# Reading a minibinder's interface with an N-acetyltransferase

An isoleucine juts from a loop of Probable N-acetyltransferase 14, from Chitinophagaceae, and a 64-residue, three-helix minibinder gathers hydrophobic side chains around it.

Target sequence: MIFKTIAHLSDAYNEMLELRVRVLLSPIGIPASYIIPEKEARDFLLGAYDNDKLVGCCILTDRGNAQVQLRQMAVDTSVQGTGVGAELIRYAEKVAKENGFRTLFMHARNPVIGFYEKCGYKIVGAEFFEVDLGHHRMEKEIGA

Starting binder: MSVEEIIERFEDRFLSPEEREAFERFVRRVRRRIRREGFSGSSGAEEALREAVIAFILKFFDNF

Backbone model:
Amino acid sequence: MIFKTIAHLSDAYNEMLELRVRVLLSPIGIPASYIIPEKEARDFLLGAYDNDKLVGCCILTDRGNAQVQLRQMAVDTSVQGTGVGAELIRYAEKVAKENGFRTLFMHARNPVIGFYEKCGYKIVGAEFFEVDLGHHRMEKEIGA
Amino acid sequence: MSVEEIIERFEDRFLSPEEREAFERFVRRVRRRIRREGFSGSSGAEEALREAVIAFILKFFDNF
């Protein structure tokens, strides 16, 4: 696997959009227009490549106070269960640290808490609900 | 694609058993609201349910 930062509106960004649609939206009949490229113009866009094919991606969004949020994780079914998600998160931590962030966090649905715990993330604060589903904020300190 | 198929695919692909129960409660609440608001004909009721379901799913993806 090779991990890369993707430039907004590049050809690689279009490949990232196609992956996200194929993995997240198309299987349940949701149109690609859900993704609005302008809203991601300032995000860090990260990709995982297997022999030049994009097979995983995620987004880092600056939330101020040296905090960055991991969002929009998508891993191609062909590489699910191979550890690509965890490797992509480690790459995200490297990118976040290089850009001066001190905290990387996510809003984890209850079923995926164990995955992030194995990556070294810890629950912070009380459970909260979005769309009637339970979530926790999970954090890792990545900077000094 | 019918709204019932969207519901089934979303539940199967993205939700744990406990989350499916929460989502199904949401769907039942929306169906009750649609009946109270007097939607007649299956196509009007289906479109109203579809819109509510898609909004839920988009919000589900918005933060993750």

All structures here are computed, and every effect on binding is a prediction rather than a measurement.

That isoleucine, the target's Ile28, meets binder residues including Phe10, Phe14, Ile57 and Phe61. Across the site, the target's Val131 and Leu133 offer another nonpolar surface, bordered by its charged Arg109, Glu130 and Asp132. Each variant below makes replacements in the template, meaning the best binder so far.

## The binder's tail and the target's central strand

What does Phe64Tyr do at the binder's tip, where phenylalanine only grazes the target's Arg71, Gln72 and Met73?

Prediction: Affinity is expected to stay about the same, and the template stands. Tyr64 rests on target Leu24 and forms a backbone-to-backbone hydrogen bond with target Gln72, to no evident benefit.

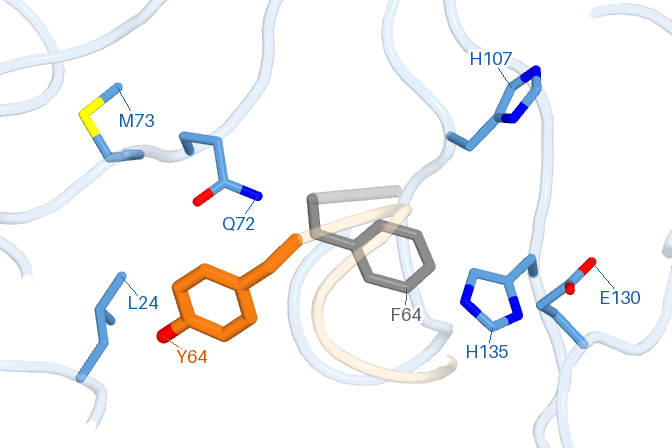
Phe64Tyr near target Leu24, Gln72 and Met73, with the old side chain gray, the new one orange and target residues blue. In every panel, a dashed line is a polar contact in that particular model; only those that persist from model to model count as bonds in the text.

What if Arg13Tyr and Phe60Trp accompany Phe64Tyr? Arg13 lies against target Pro27 and hydrogen-bonds to the backbone of target Val23, while Phe60 covers the target's Arg109 and Leu133.

Prediction: The variant is level by the score and is set aside. Tyr13 keeps only Pro27, Trp60 keeps only Arg109, and Tyr64 again meets Leu24. New contacts, including binder Ala22 against target Leu133, may offset the losses.

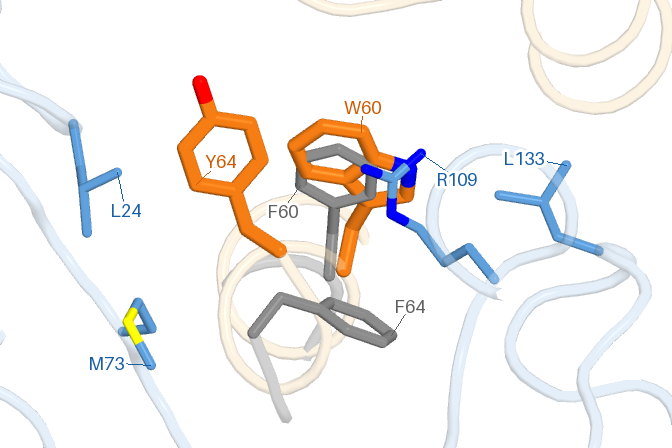
Phe64Tyr and Phe60Trp near target Leu24, Arg109 and Leu133, with the old binder overlaid on the new pose.

How do Glu19Lys and Asp62Tyr fare? Glu19, in helix 2, forms a salt bridge with target Arg109 and touches Pro111 and Leu133; Asp62 skims the target's Arg71 and Gln72.

Prediction: The pair is predicted to weaken binding. The binder shifts, with Lys19 bonding to the backbone of target Asp132 and Tyr62 reaching target Leu24 and Ile28. The Arg109 bridge disappears, as does the one from binder Arg29 to Asp132. Placing a positive charge near arginine is a plausible cause, though the tyrosine could contribute.

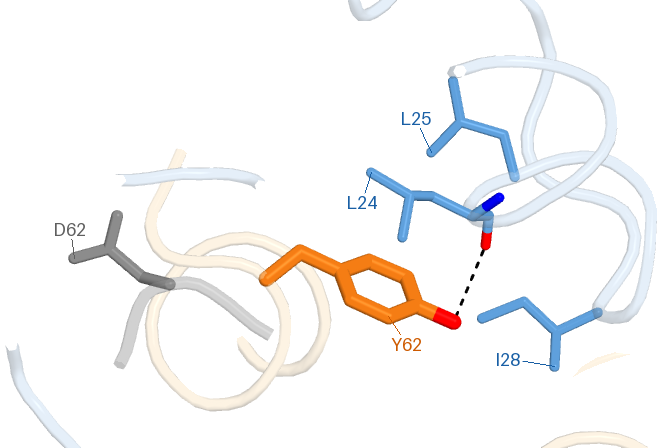
Asp62Tyr near target Leu24, Leu25 and Ile28, with the old binder overlaid on the new pose.

## The hydrophobic patch around Ile28

What follows from Ile6Leu with Phe61Trp? Ile6 brushes target Ile28, whereas Phe61 nestles among the target's Leu24, Leu25 and Ile28 and makes a backbone hydrogen bond to Gln72.

Prediction: These replacements are expected to reduce affinity. Leu6 remains peripheral, and Trp61 keeps the leucines but loses Ile28 and Gln72. The larger indole ring may fit this patch poorly.

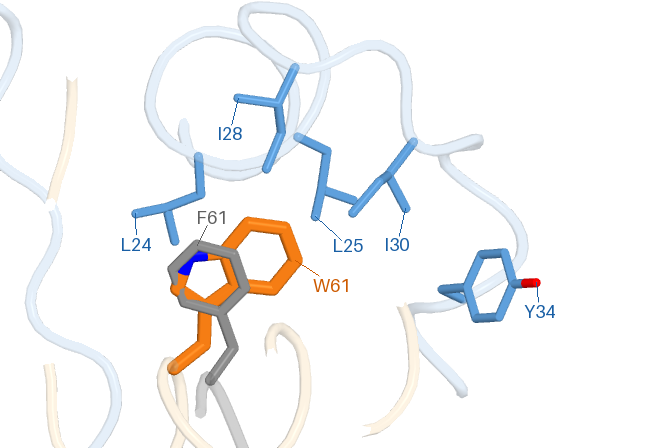
Phe61Trp among target Leu24, Leu25 and Ile28.

How does the binder respond to Phe14Glu, Glu19Trp and Phe56Tyr? Phe14 sits on target Leu24 and Ile28, Glu19 pairs with target Arg109, and Phe56 covers target Val131 and Leu133.

Prediction: Together they are predicted to destabilize the complex. Glu14 scarcely reaches Ile28, Trp19 touches Arg109 without pairing charges, and Tyr56 trades Leu133 for a hydrogen bond to Val131's backbone. Losing both hydrophobic cover and a salt bridge probably outweighs that bond.

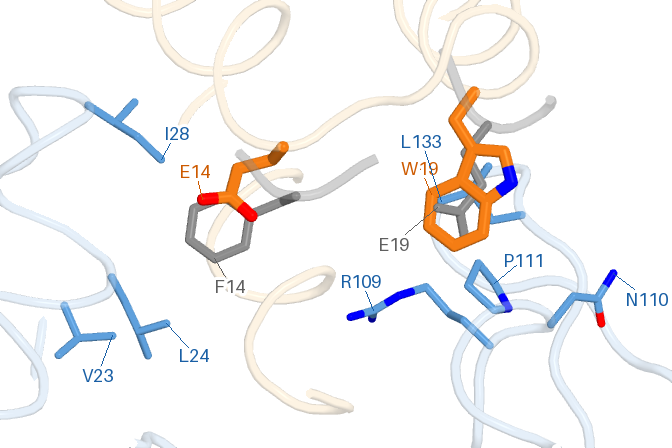
Glu19Trp and Phe14Glu with target Leu24, Ile28, Arg109 and Pro111.

## Helix 3 and the charged rim

What about Ile6Met with Asp62Glu? Both original residues make only glancing contact, Ile6 with target Ile28 and Asp62 with target Arg71 and Gln72.

Prediction: This variant is predicted to strengthen binding and becomes the template. Met6 grazes target Ile28 and Gly29, and Glu62 gains a backbone hydrogen bond to Arg71, although binder Asn63 loses its bond to target Glu130. A longer acidic side chain may suit the nearby arginine, but either replacement could be responsible.

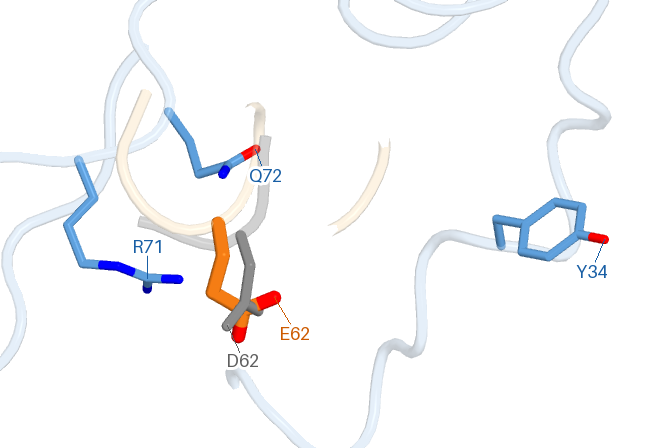
Asp62Glu beside target Tyr34, Arg71 and Gln72.

What happens with Lys59Trp alone, where lysine lies along target Val131?

Prediction: It is expected to reduce affinity sharply. Trp59 spreads over the target's Glu130, Val131 and His135, but binder Phe14 loses a backbone hydrogen bond to target Arg109, and binder Phe64 leaves target Leu24. The bulky ring may disturb how the rest of the binder sits.

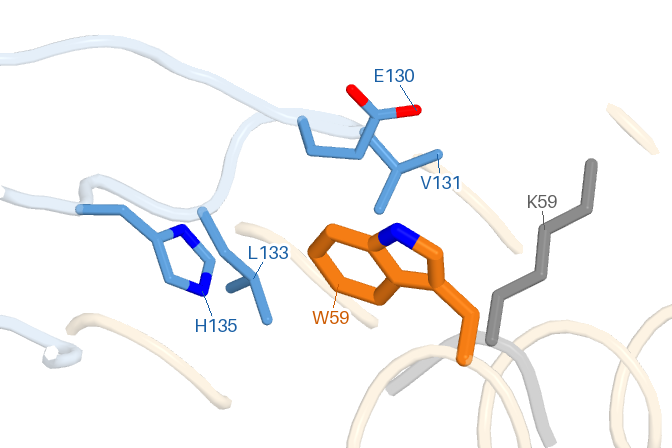
Lys59Trp beside target Glu130, Val131 and His135.

Where do Met6Phe, Arg29His and Lys59Tyr lead? Met6 borders the target's Ile28 loop, Arg29 forms a salt bridge with target Asp132, and Lys59 contacts target Val131.

Prediction: The combination is far inferior by the score. The binder cannot be placed reliably, so there are no contacts to interpret. A large ring at position 59 is again a suspect, alongside removal of the bridging arginine.

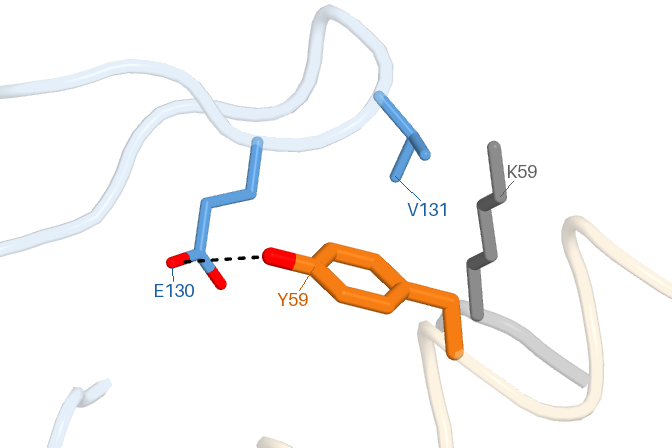
Lys59Tyr with target Glu130 and Val131.

## Helix 1 and the binder's far end

What comes of Met6Tyr, Ile57Val and Phe60Trp? Met6 skirts target Ile28 and Gly29, Ile57 presses on target Ile28 and Ile30, and Phe60 spans target Arg109 and Leu133.

Prediction: Binding is predicted to weaken greatly. Tyr6 bonds to Gly29's backbone, Val57 loses Ile28, and Trp60 loses Leu133. Binder Arg9 also releases the backbone of target Pro27. Since Trp60 is tolerated in an earlier combination, tyrosine crowding the loop is one possible explanation.

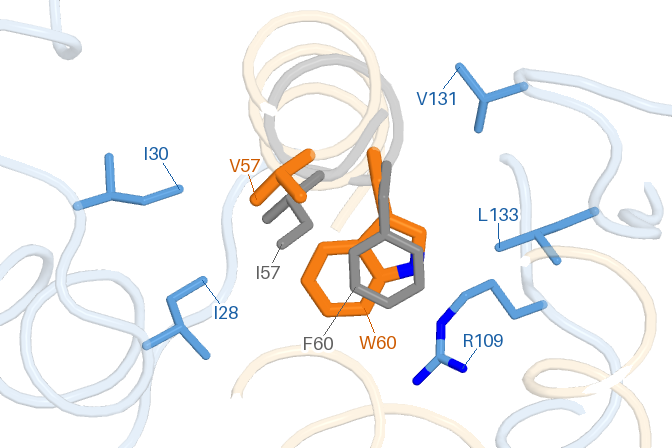
Phe60Trp and Ile57Val with target Ile28, Ile30, Arg109 and Leu133.

And Met6Leu, Phe10Leu and Phe64His? Met6 sits at the interface's edge, Phe10 leans on target Ile28, and in this template Phe64 rests on target Leu24.

Prediction: This set is expected to hurt badly, and no dependable bound arrangement emerges. Thinning the hydrophobic cover on both Ile28 and Leu24 might be the cause, but there are no contacts to confirm it.

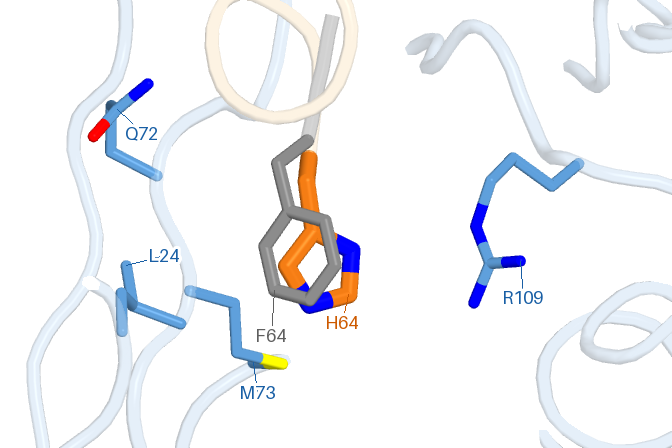
Phe64His with target Leu24, Gln72 and Met73.

How do Glu8Gln, Ala22Pro and Phe64Met play out? Glu8 has no lasting target contact, Ala22 lightly touches target Asp132 and Leu133, and Phe64 meets target Leu24.

Prediction: They are expected to enhance affinity, and all three enter the template. Gln8 and Pro22 engage the target as little as their predecessors. Met64 keeps Leu24 and pairs its backbone with those of target Gln72 and Met73, while binder Phe61 gives up its Gln72 bond. Flexible methionine may help the tail settle, though its effect is not isolated.

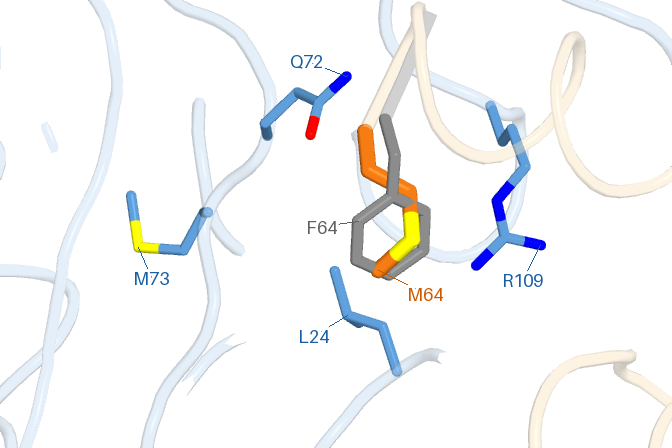
Phe64Met beside target Leu24, Gln72 and Met73.

## The surface around Leu133

What do Leu15Ala, Phe56Tyr and Lys59His change? Leu15 just reaches target Leu133, Phe56 covers target Val131 and Leu133, and Lys59 now has a salt bridge with target Glu130.

Prediction: Binding is predicted to be essentially unchanged, so the template stays. Ala15 makes no lasting contact, Tyr56 adds a bond to Val131's backbone, and His59 hydrogen-bonds to Glu130. Elsewhere, binder Met64 loses target Leu24 and Gln72. Position 59 apparently accepts a compact polar ring in this setting.

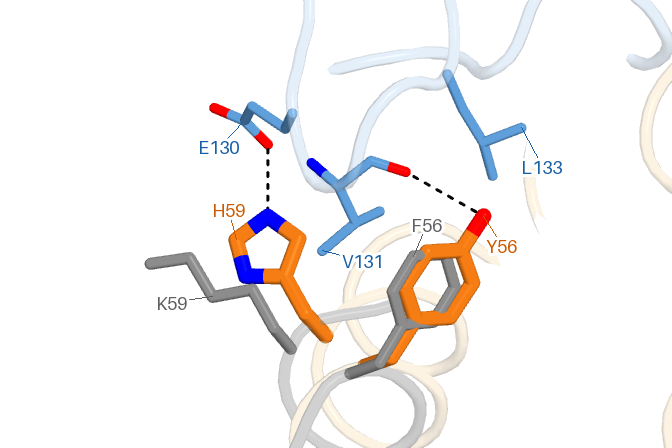
Lys59His and Phe56Tyr against target Glu130, Val131 and Leu133.

What is the effect of Met1Ile with Glu19Ile? Met1 lies over target Ile28 and Gly29, and Glu19 supplies the counter-charge to target Arg109.

Prediction: The variant is inferior by the score. Ile1 keeps only Gly29, and Ile19 touches target Pro111 and Leu133 but cannot form the salt bridge. Binder Arg9 loses its bond to target Pro27 too. Every variant lacking Glu19 falls behind, which suggests that its charge matters, although none changes it alone.

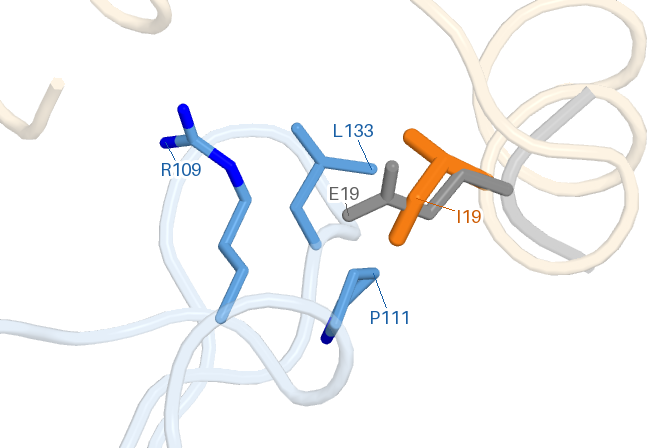
Glu19Ile near target Arg109, Pro111 and Leu133.

## The Pro27 loop and its surroundings

Does Arg13Leu make a difference? The arginine touches target Pro27 and donates a hydrogen bond to the backbone of target Val23.

Prediction: Affinity is expected to hold steady, and the replacement is not adopted. Leu13 retains the Pro27 contact without the hydrogen bond, so that bond probably adds little.

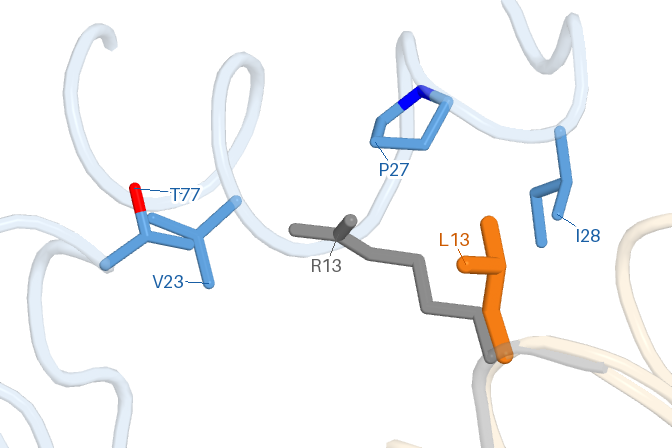
Arg13Leu beside target Val23 and Pro27.

What about Ile54Tyr, in helix 3, where isoleucine fits against the target's Ile30 and Tyr34?

Prediction: This single replacement is predicted to destabilize the complex severely. Tyr54 keeps Ile30 but exchanges Tyr34 for target Pro31, while binder Phe61 picks up Tyr34. The long, flat ring likely disrupts a fit that suits a compact aliphatic side chain.

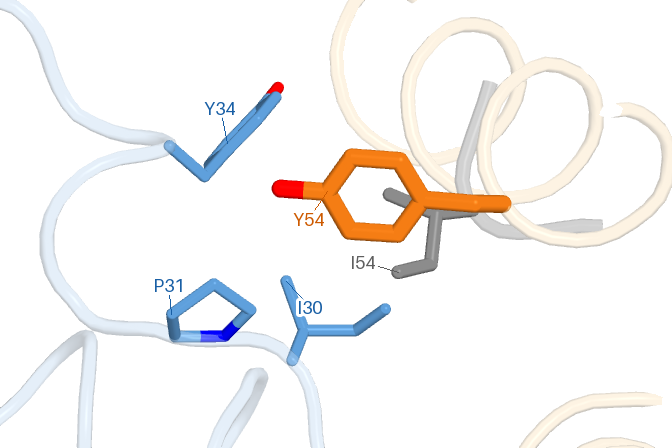
Ile54Tyr among target Ile30, Pro31 and Tyr34.

How do Arg13Phe and Pro22Gly behave together? Arg13 contacts target Val23 and Pro27, while Pro22 skims target Asp132 and Leu133.

Prediction: The pair is expected to hurt. Phe13 keeps only Pro27, and Gly22 stays marginal, so contacts explain little. Because position 13 tolerates leucine and, in combination, tyrosine, glycine loosening helix 2 is the likelier cause.

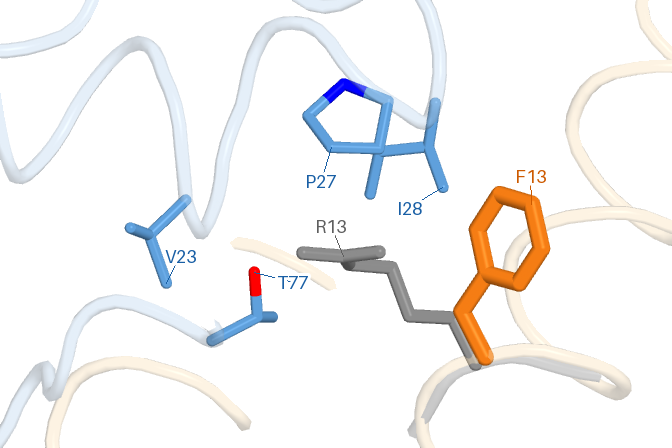
Arg13Phe near target Val23, Pro27 and Ile28.

What results from Met1Trp and Phe60Leu? Met1 covers target Ile28 and Gly29, and Phe60 lies against target Arg109 and Leu133.

Prediction: These replacements are predicted to weaken binding. Trp1 hardly engages the loop, whereas Leu60 keeps both partners and adds target Val131. Binder Arg9 loses its Pro27 bond, and binder Met64 leaves Leu24. A looser hold on the target loop may be to blame, though losing the ring at position 60 could also matter.

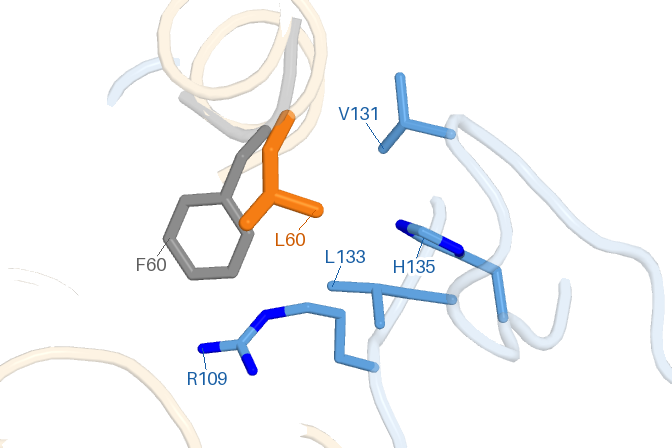
Phe60Leu with target Arg109, Val131 and Leu133.

What does Ile57Ala do, trimming a side chain that presses on the target's Ile28 and Ile30?

Prediction: It is predicted to stabilize the complex, and the variant becomes the template. Ala57 only brushes those isoleucines, but hydrogen bonds appear elsewhere: binder Glu51 to target Tyr34, binder Asn63 to target His135, and between the backbones of binder Glu62 and target Gln72. A smaller side chain may let helix 3 settle more favorably along its length.

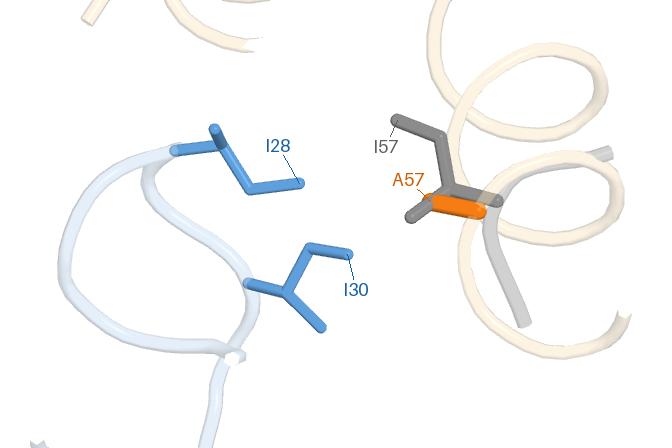
Ile57Ala beside target Ile28 and Ile30.

## The whole interface

The best design carries Ile6Met, Glu8Gln, Ala22Pro, Ile57Ala, Asp62Glu and Phe64Met. It is far superior to the start by the score, and its interface is modeled with confidence.

Final binder: MSVEEMIQRFEDRFLSPEEREPFERFVRRVRRRIRREGFSGSSGAEEALREAVIAFALKFFENM

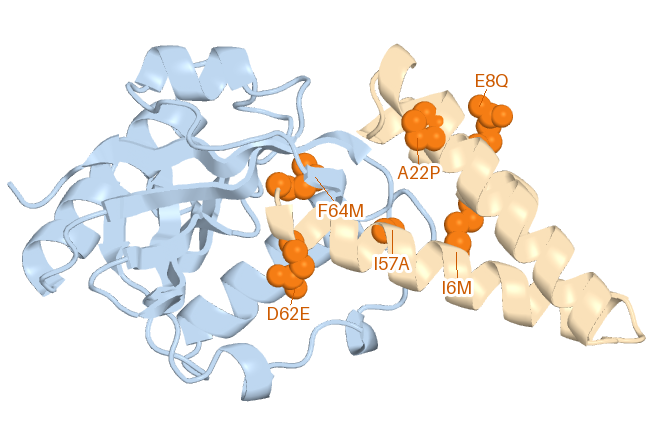
The final complex, with the target pale blue, the binder pale orange and side chains that differ from the start as orange spheres.

The predictions favor hydrophobic cover for the target's Leu24 and Ile28, supplied by binder Phe10, Phe14 and Phe61, with binder Phe56 and Phe60 over target Leu133. Beside target Ile30, shape appears decisive: single replacements support isoleucine at binder position 54 and a small alanine at 57.

Around this core they favor complementary charges, with binder Glu19, Arg29, Lys59 and Glu62 facing target Arg109, Asp132, Glu130 and Arg71, respectively. Flexible methionines at binder positions 6 and 64 also appear suitable, the latter pairing its backbone with target Gln72 and Met73, though most of this evidence comes from combined replacements. Binder position 13 is comparatively forgiving.

The predictions argue most directly against tyrosine at binder position 54 and tryptophan at 59. More tentatively, they discourage removing Glu19, or placing an aromatic ring at 6, a charge at 14, glycine at 22 or tryptophan at 61.